# Antibody Fv design against a UPF0102 protein

Target, UPF0102 protein SAMN02745247_02071 from Butyrivibrio hungatei (possibly one domain of it): MSSKEIGKWYEIVAREYIKSNGGRILDANFRAKCGEIDIIAGDGEYLCFIEVKYRKDAKYGGPEAAVSLSKQKKICKTSLFYLLCHSLSEDIPIRYDVISISGEQDSVSIHWDKDSFDFI

Starting Fv: VH: QVKLVESGGGVVQPGRSLRLSCEASGFTLSKYFMHWVRQAPGKGLEWVAVINDEFDFEYYADSVKGRFTISRDNSKNTVFMQMDSLRAEDTAVYYCHRQGWPTRDYFDYWGQGTLVTVSS VL: DIQMTQSPSTLSASVGDRVTITCRASQSIYTALAWYQQKAGKAPKLLIYKASSLQSGVPSRFSGSGSETDFTLTISSLQPDDVATYYCQQHYNFPRTFGQGTKVEIK

Here is the predicted structure of the unmutated complex.
């Protein structure tokens, strides 16, 4: 698979996994000058800003699975822009999640780490 | 005190151009969503365009996309709207509007409007 | 685009009457709804923001309620000063969209 085909594939995998676990996809690939957010979804009462990570290696949970502090800051700033664009109440609970996907197309491991980091 | 003053309206023929100005005082433009909203004679309100400098964001109503350009000059604390290829249906009072989304109080400010008439 | 359907188009009532104006969104906008009052020849004036929060300086006879898709502006006791056209506006998505307006008159 090309890089473009792999990117499209794991984005689809992540969105389908969210839906099959009760989430509602609200937006995908939200872009602003300050950063981008891979998936924006509802999960119960939470508005979730979700980073999707893919590794071909089926090994999961090592240090390389973590979202860097720099990326966390970009996601948080971009989420503020999203909230302002939509004039959302500060009372809406928000959450920052990471979905990790590892393995090959026929045998993937998916982990949805809810509340993976706090607003910074 | 916050004040918005529009200027640049007038009578023009179809196909011509006008540039509207909105001079702001009492606040820093770059932190706010600044809008143009129009109202045709005897009709309701129609949202036209928005600019937010902090996030490098612009958005246009479909009815004006490709013909109107919103911009700002922060040194003059002024928002502009360049209106090209004007049509009869662009005839309206054009209001400058500051959208606030305050954490405590929502303060919404409007200018008094400037009339644009497009007729043969 | 999110369509805002406002009802009624025109409302005629007596001084002291309770007046109710409704606004329906074509999709959920949570509480991202504002109510504006516009008197003839004037710019709009914000009455209610975040669906139910009363703007500073607005008389307490005005109130707003609703969430998701169905919203209501209520004037508990209509006064002569309330003769105006009222608009709802969603500010959840771009483009922002207004209801078509409700003209309130005194009988």

Binder residues are marked HC (heavy chain) or LC (light chain) and numbered sequentially along each chain, not by an antibody scheme. Unmarked residues belong to the target. Every structure and effect here comes from computer prediction, with no lab measurement.

The site centres on a target helix carrying F81, L84, C85 and H86, with S87 just beyond it and K33 on a separate loop. In the starting model, HC F33, F55 and F57 gather around the hydrophobic pair F81 and L84, and HC D56 forms a salt bridge with K33. CDR-L3 runs along C85, H86 and S87, mostly through hydrogen bonds, while HC W101 rests against S87. Each trial is built on and compared with the template, the best design up to that point.

Trial 1. The mutant carries HC F55->M and LC Y30->S; its predicted target binding is greatly diminished. In the template, HC F55 in CDR-H2 lies against F81 and L84, while LC Y30 in CDR-L1 has no consistent contact. The variant cannot be placed reliably on the target, so its contacts are unknown. Methionine is hydrophobic but lacks a flat, rigid ring, which may be the problem, although the two substitutions are not tested separately. Neither is kept.

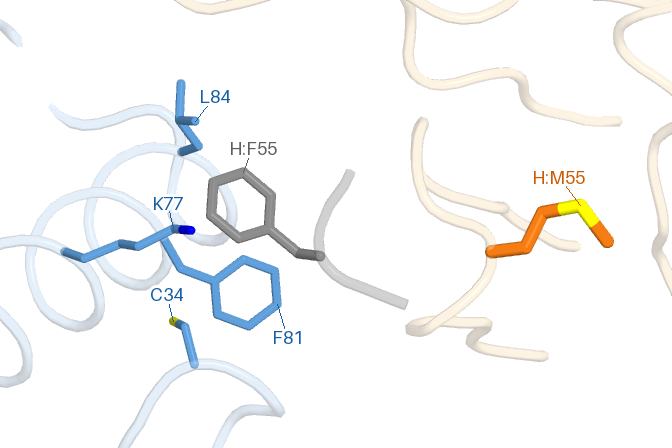
HC F55->M near target C34, K77, F81 and L84, with the variant overlaid on the template's pose, the old side chain in gray, the new one in orange and target residues in blue. In every panel, a dashed line is a polar contact in that particular model; the text follows the consensus of the predictions, so the two can differ.

Trial 2. If LC Y30->F and LC H91->N go ahead, the template is predicted to be outperformed as a binder. LC H91 in CDR-L3 hydrogen-bonds to S87 through both backbone and side chain. Asparagine retains the backbone bond and simply packs against the serine. LC position 30 has no stable contact with either ring. The smaller amide may fit more comfortably beside S87, but the contacts do not clearly explain the gain or assign it to either change. Both enter the template.

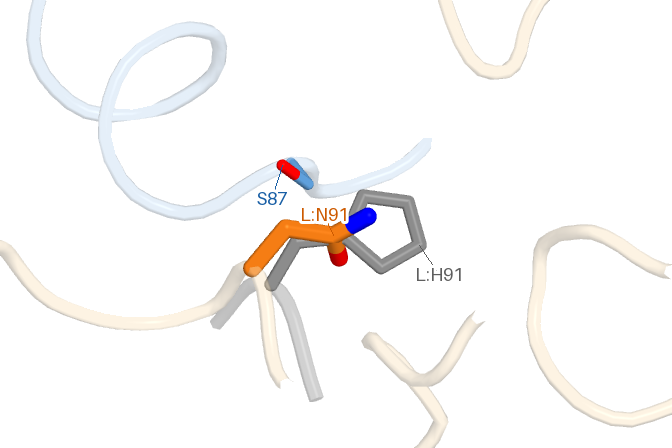
LC H91->N beside target S87.

Trial 3. The LC Y92->W variant is predicted to show stronger binding than the template. Tyrosine at this CDR-L3 position makes a backbone hydrogen bond to H86 and packs against it. Tryptophan does the same and also reaches L88, while HC P102 loses its packing on S87. As the only substitution, it accounts for the predicted gain, probably because the larger indole covers a hydrophobic side chain that tyrosine misses. LC W92 is carried forward.

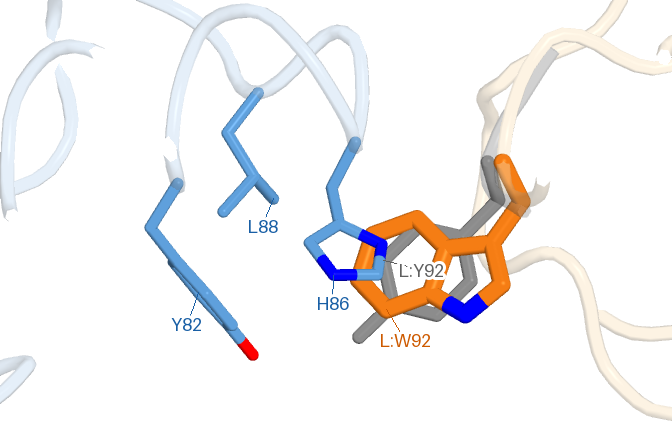
LC Y92->W with target Y82, H86 and L88.

Trial 4. HC F33->L with LC F30->Y is expected to raise affinity for the target. HC F33 in CDR-H1 touches F81 and L84, whereas leucine touches only L84. The restored LC Y30 now packs against L26 on a target strand. Elsewhere, HC N52 comes against L84 and HC Q99 gains a hydrogen bond to S87. A smaller hydrophobic residue may let neighbouring loops settle closer to the helix, though the tyrosine could contribute as well. Both substitutions join the template.

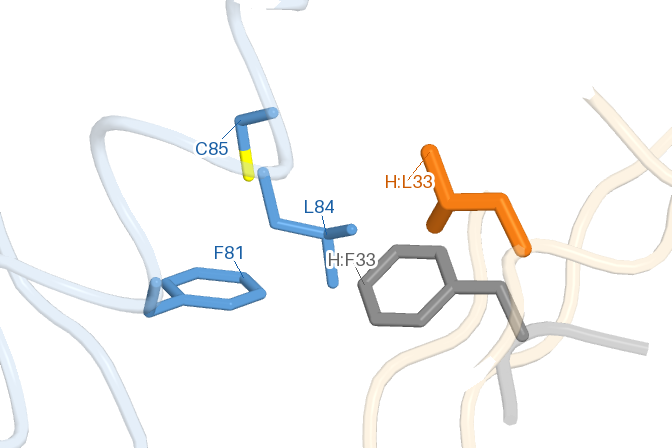
HC F33->L with target F81, L84 and C85.

Trial 5. In the variant with HC F55->L and HC D56->H, the modelled interaction is much weakened. HC F55 by now spans K77, L80, F81 and L84; leucine holds K77 and F81 but misses both target leucines. Histidine still lies against K33, without the aspartate's salt bridge or backbone hydrogen bond. HC E54 gains a backbone bond to K77, but the contacts of HC N52 with L84, HC Q99 with S87 and LC Y30 with L26 disappear. Reduced hydrophobic cover and the missing negative charge are both plausible causes. The template stands.

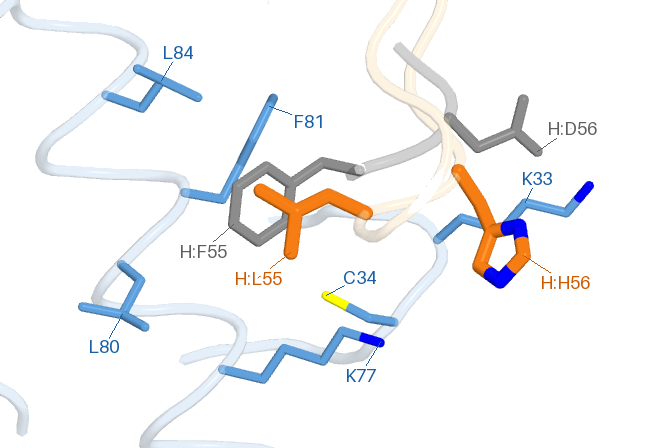
HC F55->L and HC D56->H with target K33, C34, K77, L80, F81 and L84.

Trial 6. The variant with HC F55->W and LC F94->R loses much of its predicted affinity. In the template, these phenylalanines cover the helix from K77 to L84 and at C85, respectively. The variant yields no trustworthy bound arrangement. Tryptophan may be too bulky for the space on the helix, and arginine puts a charge where a nonpolar ring meets the cysteine. Either could be responsible, and both are dropped.

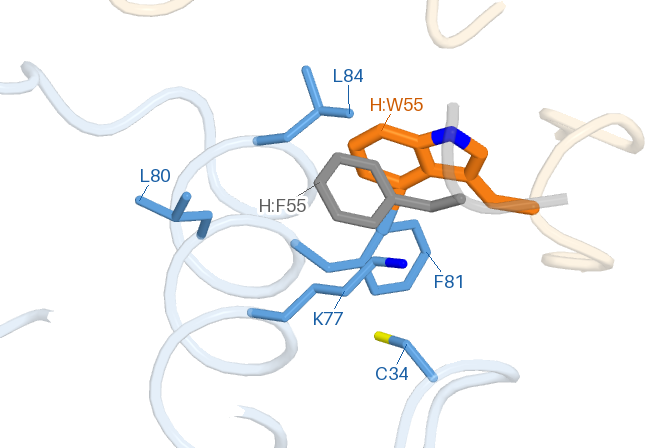
HC F55->W with target C34, K77, L80, F81 and L84.

Trial 7. The mutant combines LC N91->S and LC W92->Y; its computed target binding is diminished. Serine preserves the backbone hydrogen bond to S87, which needs no particular side chain. Tyrosine stays on H86 but no longer reaches L88, and the contacts of HC N52 with L84 and LC Y30 with L26 also go. This reverses the substitution of trial 3, so the smaller ring probably explains at least part of the decline; the serine's share is unknown. The template is unchanged.

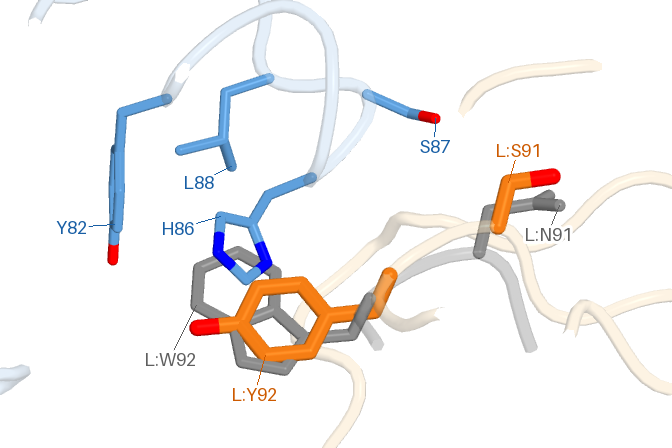
LC N91->S and LC W92->Y with target Y82, H86, S87 and L88.

Trial 8. If HC Y106->H goes ahead, the template is predicted to be roughly matched as a binder. Neither side chain at this CDR-H3 position makes a lasting contact with the target, which probably explains why a smaller, more polar ring matters so little. The template keeps its tyrosine.

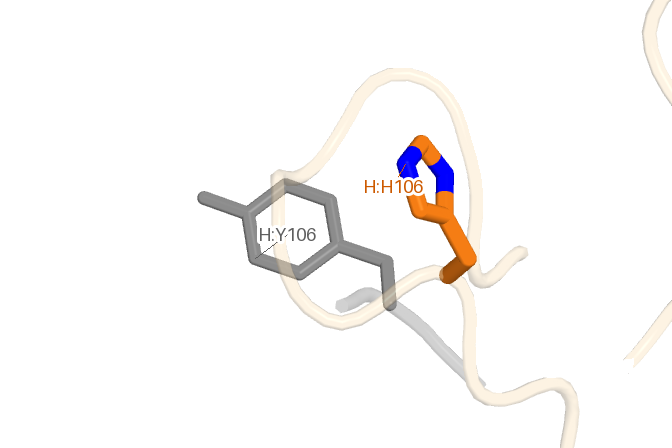
HC Y106->H, with no target residue near enough to be drawn.

Trial 9. The variant with LC W92->S and LC R96->Y is expected to show far weaker binding than the template. Serine keeps the backbone bond to H86 but gives up the packing on H86 and L88. LC R96 hydrogen-bonds to the C85 backbone and to S87, whereas tyrosine only grazes L84, C85 and S87. The heavy chain is affected too: HC F55 gains C34 and loses L80, HC N52 leaves L84, and HC D56 loses its backbone bond to K33. CDR-L3 sheds both a broad ring and a long hydrogen-bond donor, and either loss may matter. Neither substitution is adopted.

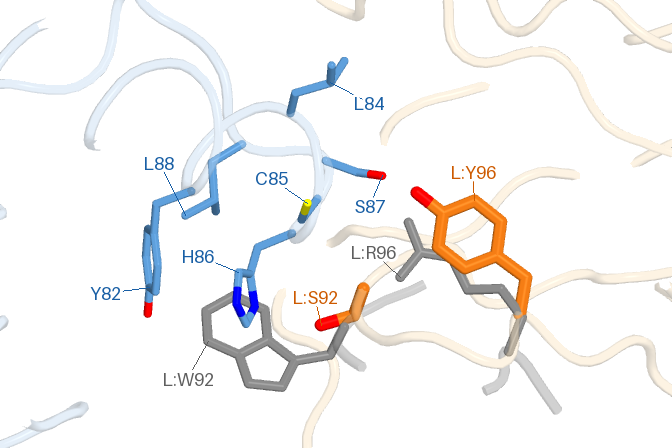
LC W92->S and LC R96->Y with target Y82, L84, C85, H86, S87 and L88.

Trial 10. HC F55->G is expected to lower affinity for the target sharply. Glycine keeps none of the ring's packing on K77, L80, F81 and L84. HC D56 also loses its salt bridge and backbone bond to K33, and HC N52 leaves L84. A new salt bridge from HC E54 to K77 and packing of HC P102 on S89 do not compensate. This single substitution isolates HC position 55 and suggests that phenylalanine both covers the helix and positions the rest of CDR-H2, though glycine's flexibility may add to the effect. HC F55 stays.

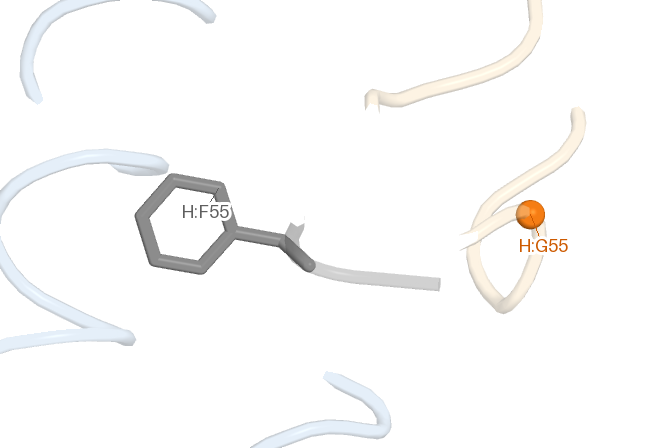
HC F55->G, with the template overlaid on the variant's pose and no target residue close enough to be drawn.

Trial 11. In the variant with HC D56->Y and LC W92->H, the predicted interaction is greatly weakened. Tyrosine lies along K33 but, being neutral, forms no salt bridge, and the backbone bond is lost too. Histidine keeps the bond and packing with H86 while falling short of L88. HC N52 loses L84, and LC R96 loses its bond to S87. As in trial 5, a ring beside the lysine seems a poor replacement for a carboxylate, but both trials carry a second change. The template is retained.

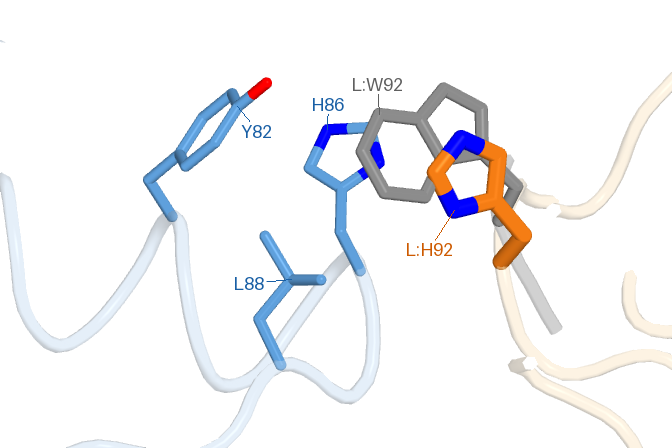
LC W92->H with target Y82, H86 and L88.

Trial 12. The variant with HC F57->I and LC W92->Y loses a large part of its modelled affinity. Isoleucine in CDR-H2 still packs on F81, as phenylalanine does, and tyrosine again misses L88. Also gone are the HC N52 contact with L84, the HC D56 backbone bond to K33 and the LC R96 bond to S87. The drop exceeds that of trial 7, which shares the tyrosine, hinting that a branched side chain supports F81 less well than a ring. Neither change is kept.

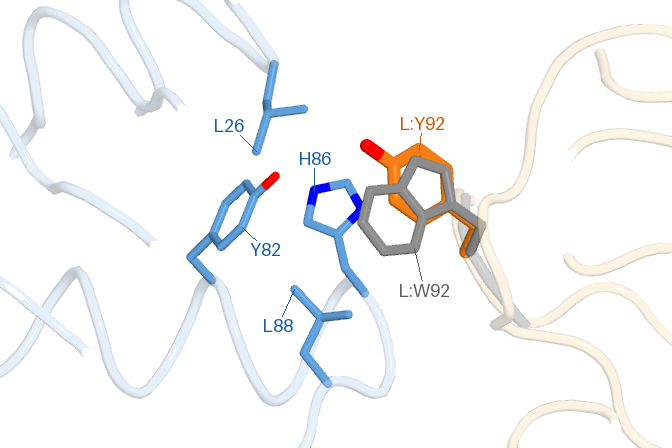
LC W92->Y with target L26, Y82, H86 and L88.

Trial 13. The mutant carries HC P102->D and LC W92->Y; its predicted target binding is diminished. HC P102 in CDR-H3 only brushes S89. Aspartate hydrogen-bonds to that serine but sits near the target's D91, where like charges may repel. Tyrosine keeps H86 and loses L88, while LC N93 gains a hydrogen bond to H86. The tyrosine alone could account for the decline, so the aspartate's effect is unresolved. The template stays as it is.

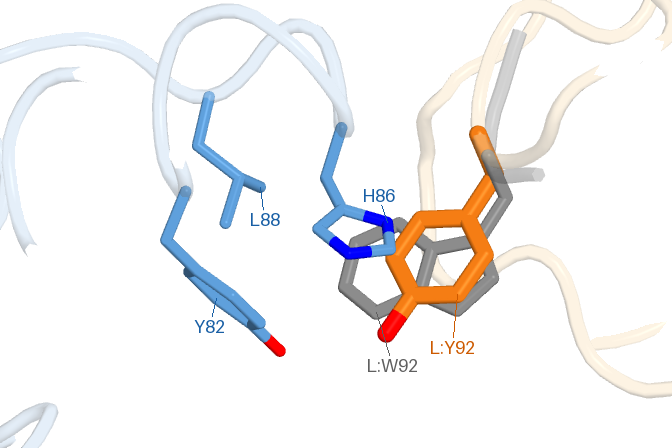
LC W92->Y with target Y82, H86 and L88.

Trial 14. If HC L33->K and LC R96->K go ahead, the template is predicted to remain by far the better binder. The HC lysine keeps the leucine's packing on L84 and adds hydrogen bonds to the L84 backbone and S87. The LC lysine retains the arginine's bond to the C85 backbone but loses the one to S87. The contacts alone do not explain so large a fall. Burying a charge beside L84 may cost more than the new bonds return, and lysine may bridge C85 and S87 less well than arginine's broad guanidinium group. Both are discarded.

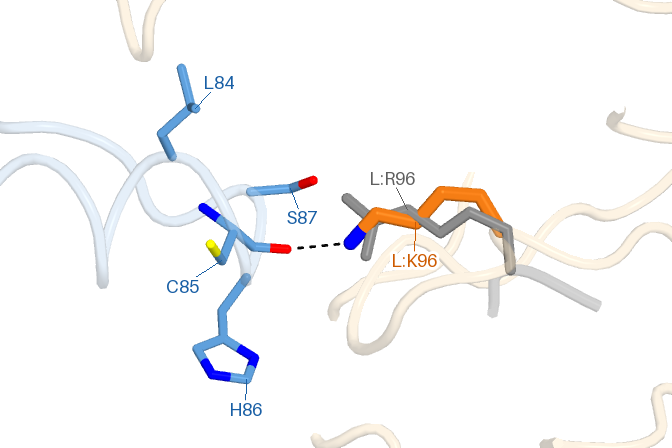
LC R96->K with target L84, C85, H86 and S87.

Trial 15. The HC W101->M variant is predicted to show binding on a par with the template. Tryptophan at this CDR-H3 position packs on L84 in the template, and methionine does likewise. Hydrophobic contact seems sufficient here, with no need for an indole. The template keeps HC W101.

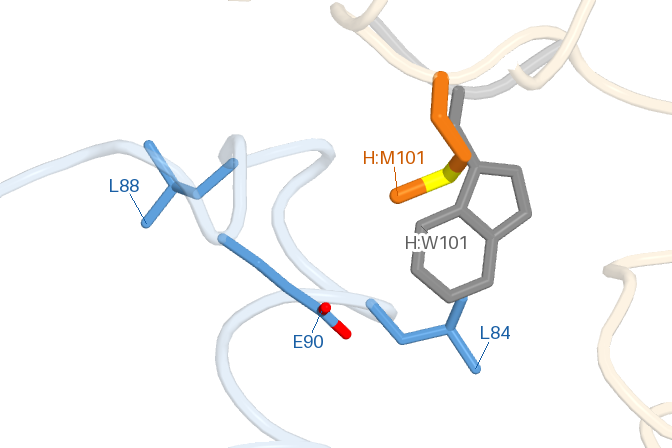
HC W101->M with target L84, L88 and E90.

The best design overall is the template from trial 4. It differs from the start by HC F33->L, LC H91->N and LC Y92->W, with LC position 30 back at tyrosine. Its interface is modelled with confidence, and its predicted binding is far better than that of the starting Fv.

Final Fv: VH: QVKLVESGGGVVQPGRSLRLSCEASGFTLSKYLMHWVRQAPGKGLEWVAVINDEFDFEYYADSVKGRFTISRDNSKNTVFMQMDSLRAEDTAVYYCHRQGWPTRDYFDYWGQGTLVTVSS VL: DIQMTQSPSTLSASVGDRVTITCRASQSIYTALAWYQQKAGKAPKLLIYKASSLQSGVPSRFSGSGSETDFTLTISSLQPDDVATYYCQQNWNFPRTFGQGTKVEIK

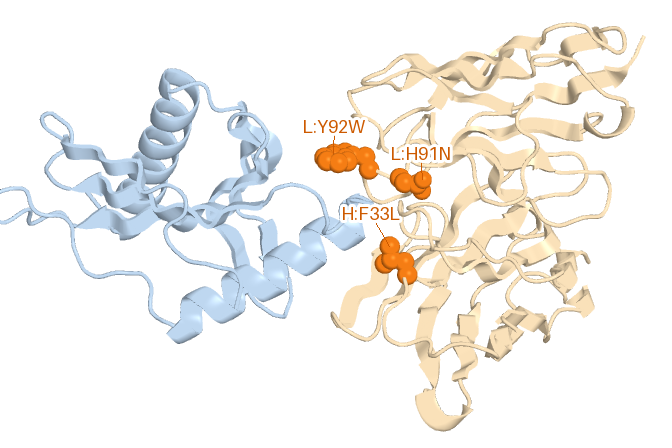
The whole final complex, with the target in pale blue, the binder in pale orange and the side chains that differ from the start as orange spheres.

The predictions favor a binder that covers the hydrophobic face of the target helix and grips its end with hydrogen bonds. The best-supported choices, each tested alone, are phenylalanine at HC 55, across K77, L80, F81 and L84, and tryptophan at LC 92, reaching from H86 to L88. Evidence from paired substitutions points to leucine at HC 33 against L84, aspartate at HC 56 opposite K33, and phenylalanines at HC 57 and LC 94 on F81 and C85. It also supports asparagine at LC 91 beside S87 and arginine at LC 96 bridging C85 and S87. HC 101 accepts methionine, and HC 106 accepts histidine.

The predictions argue against replacing HC F55 or shrinking LC W92. With less certainty, they disfavor removing the negative charge opposite K33, replacing LC R96, or placing a positive charge against L84 or C85. On this target, added hydrogen bonds and salt bridges do not make up for lost hydrophobic packing in the models.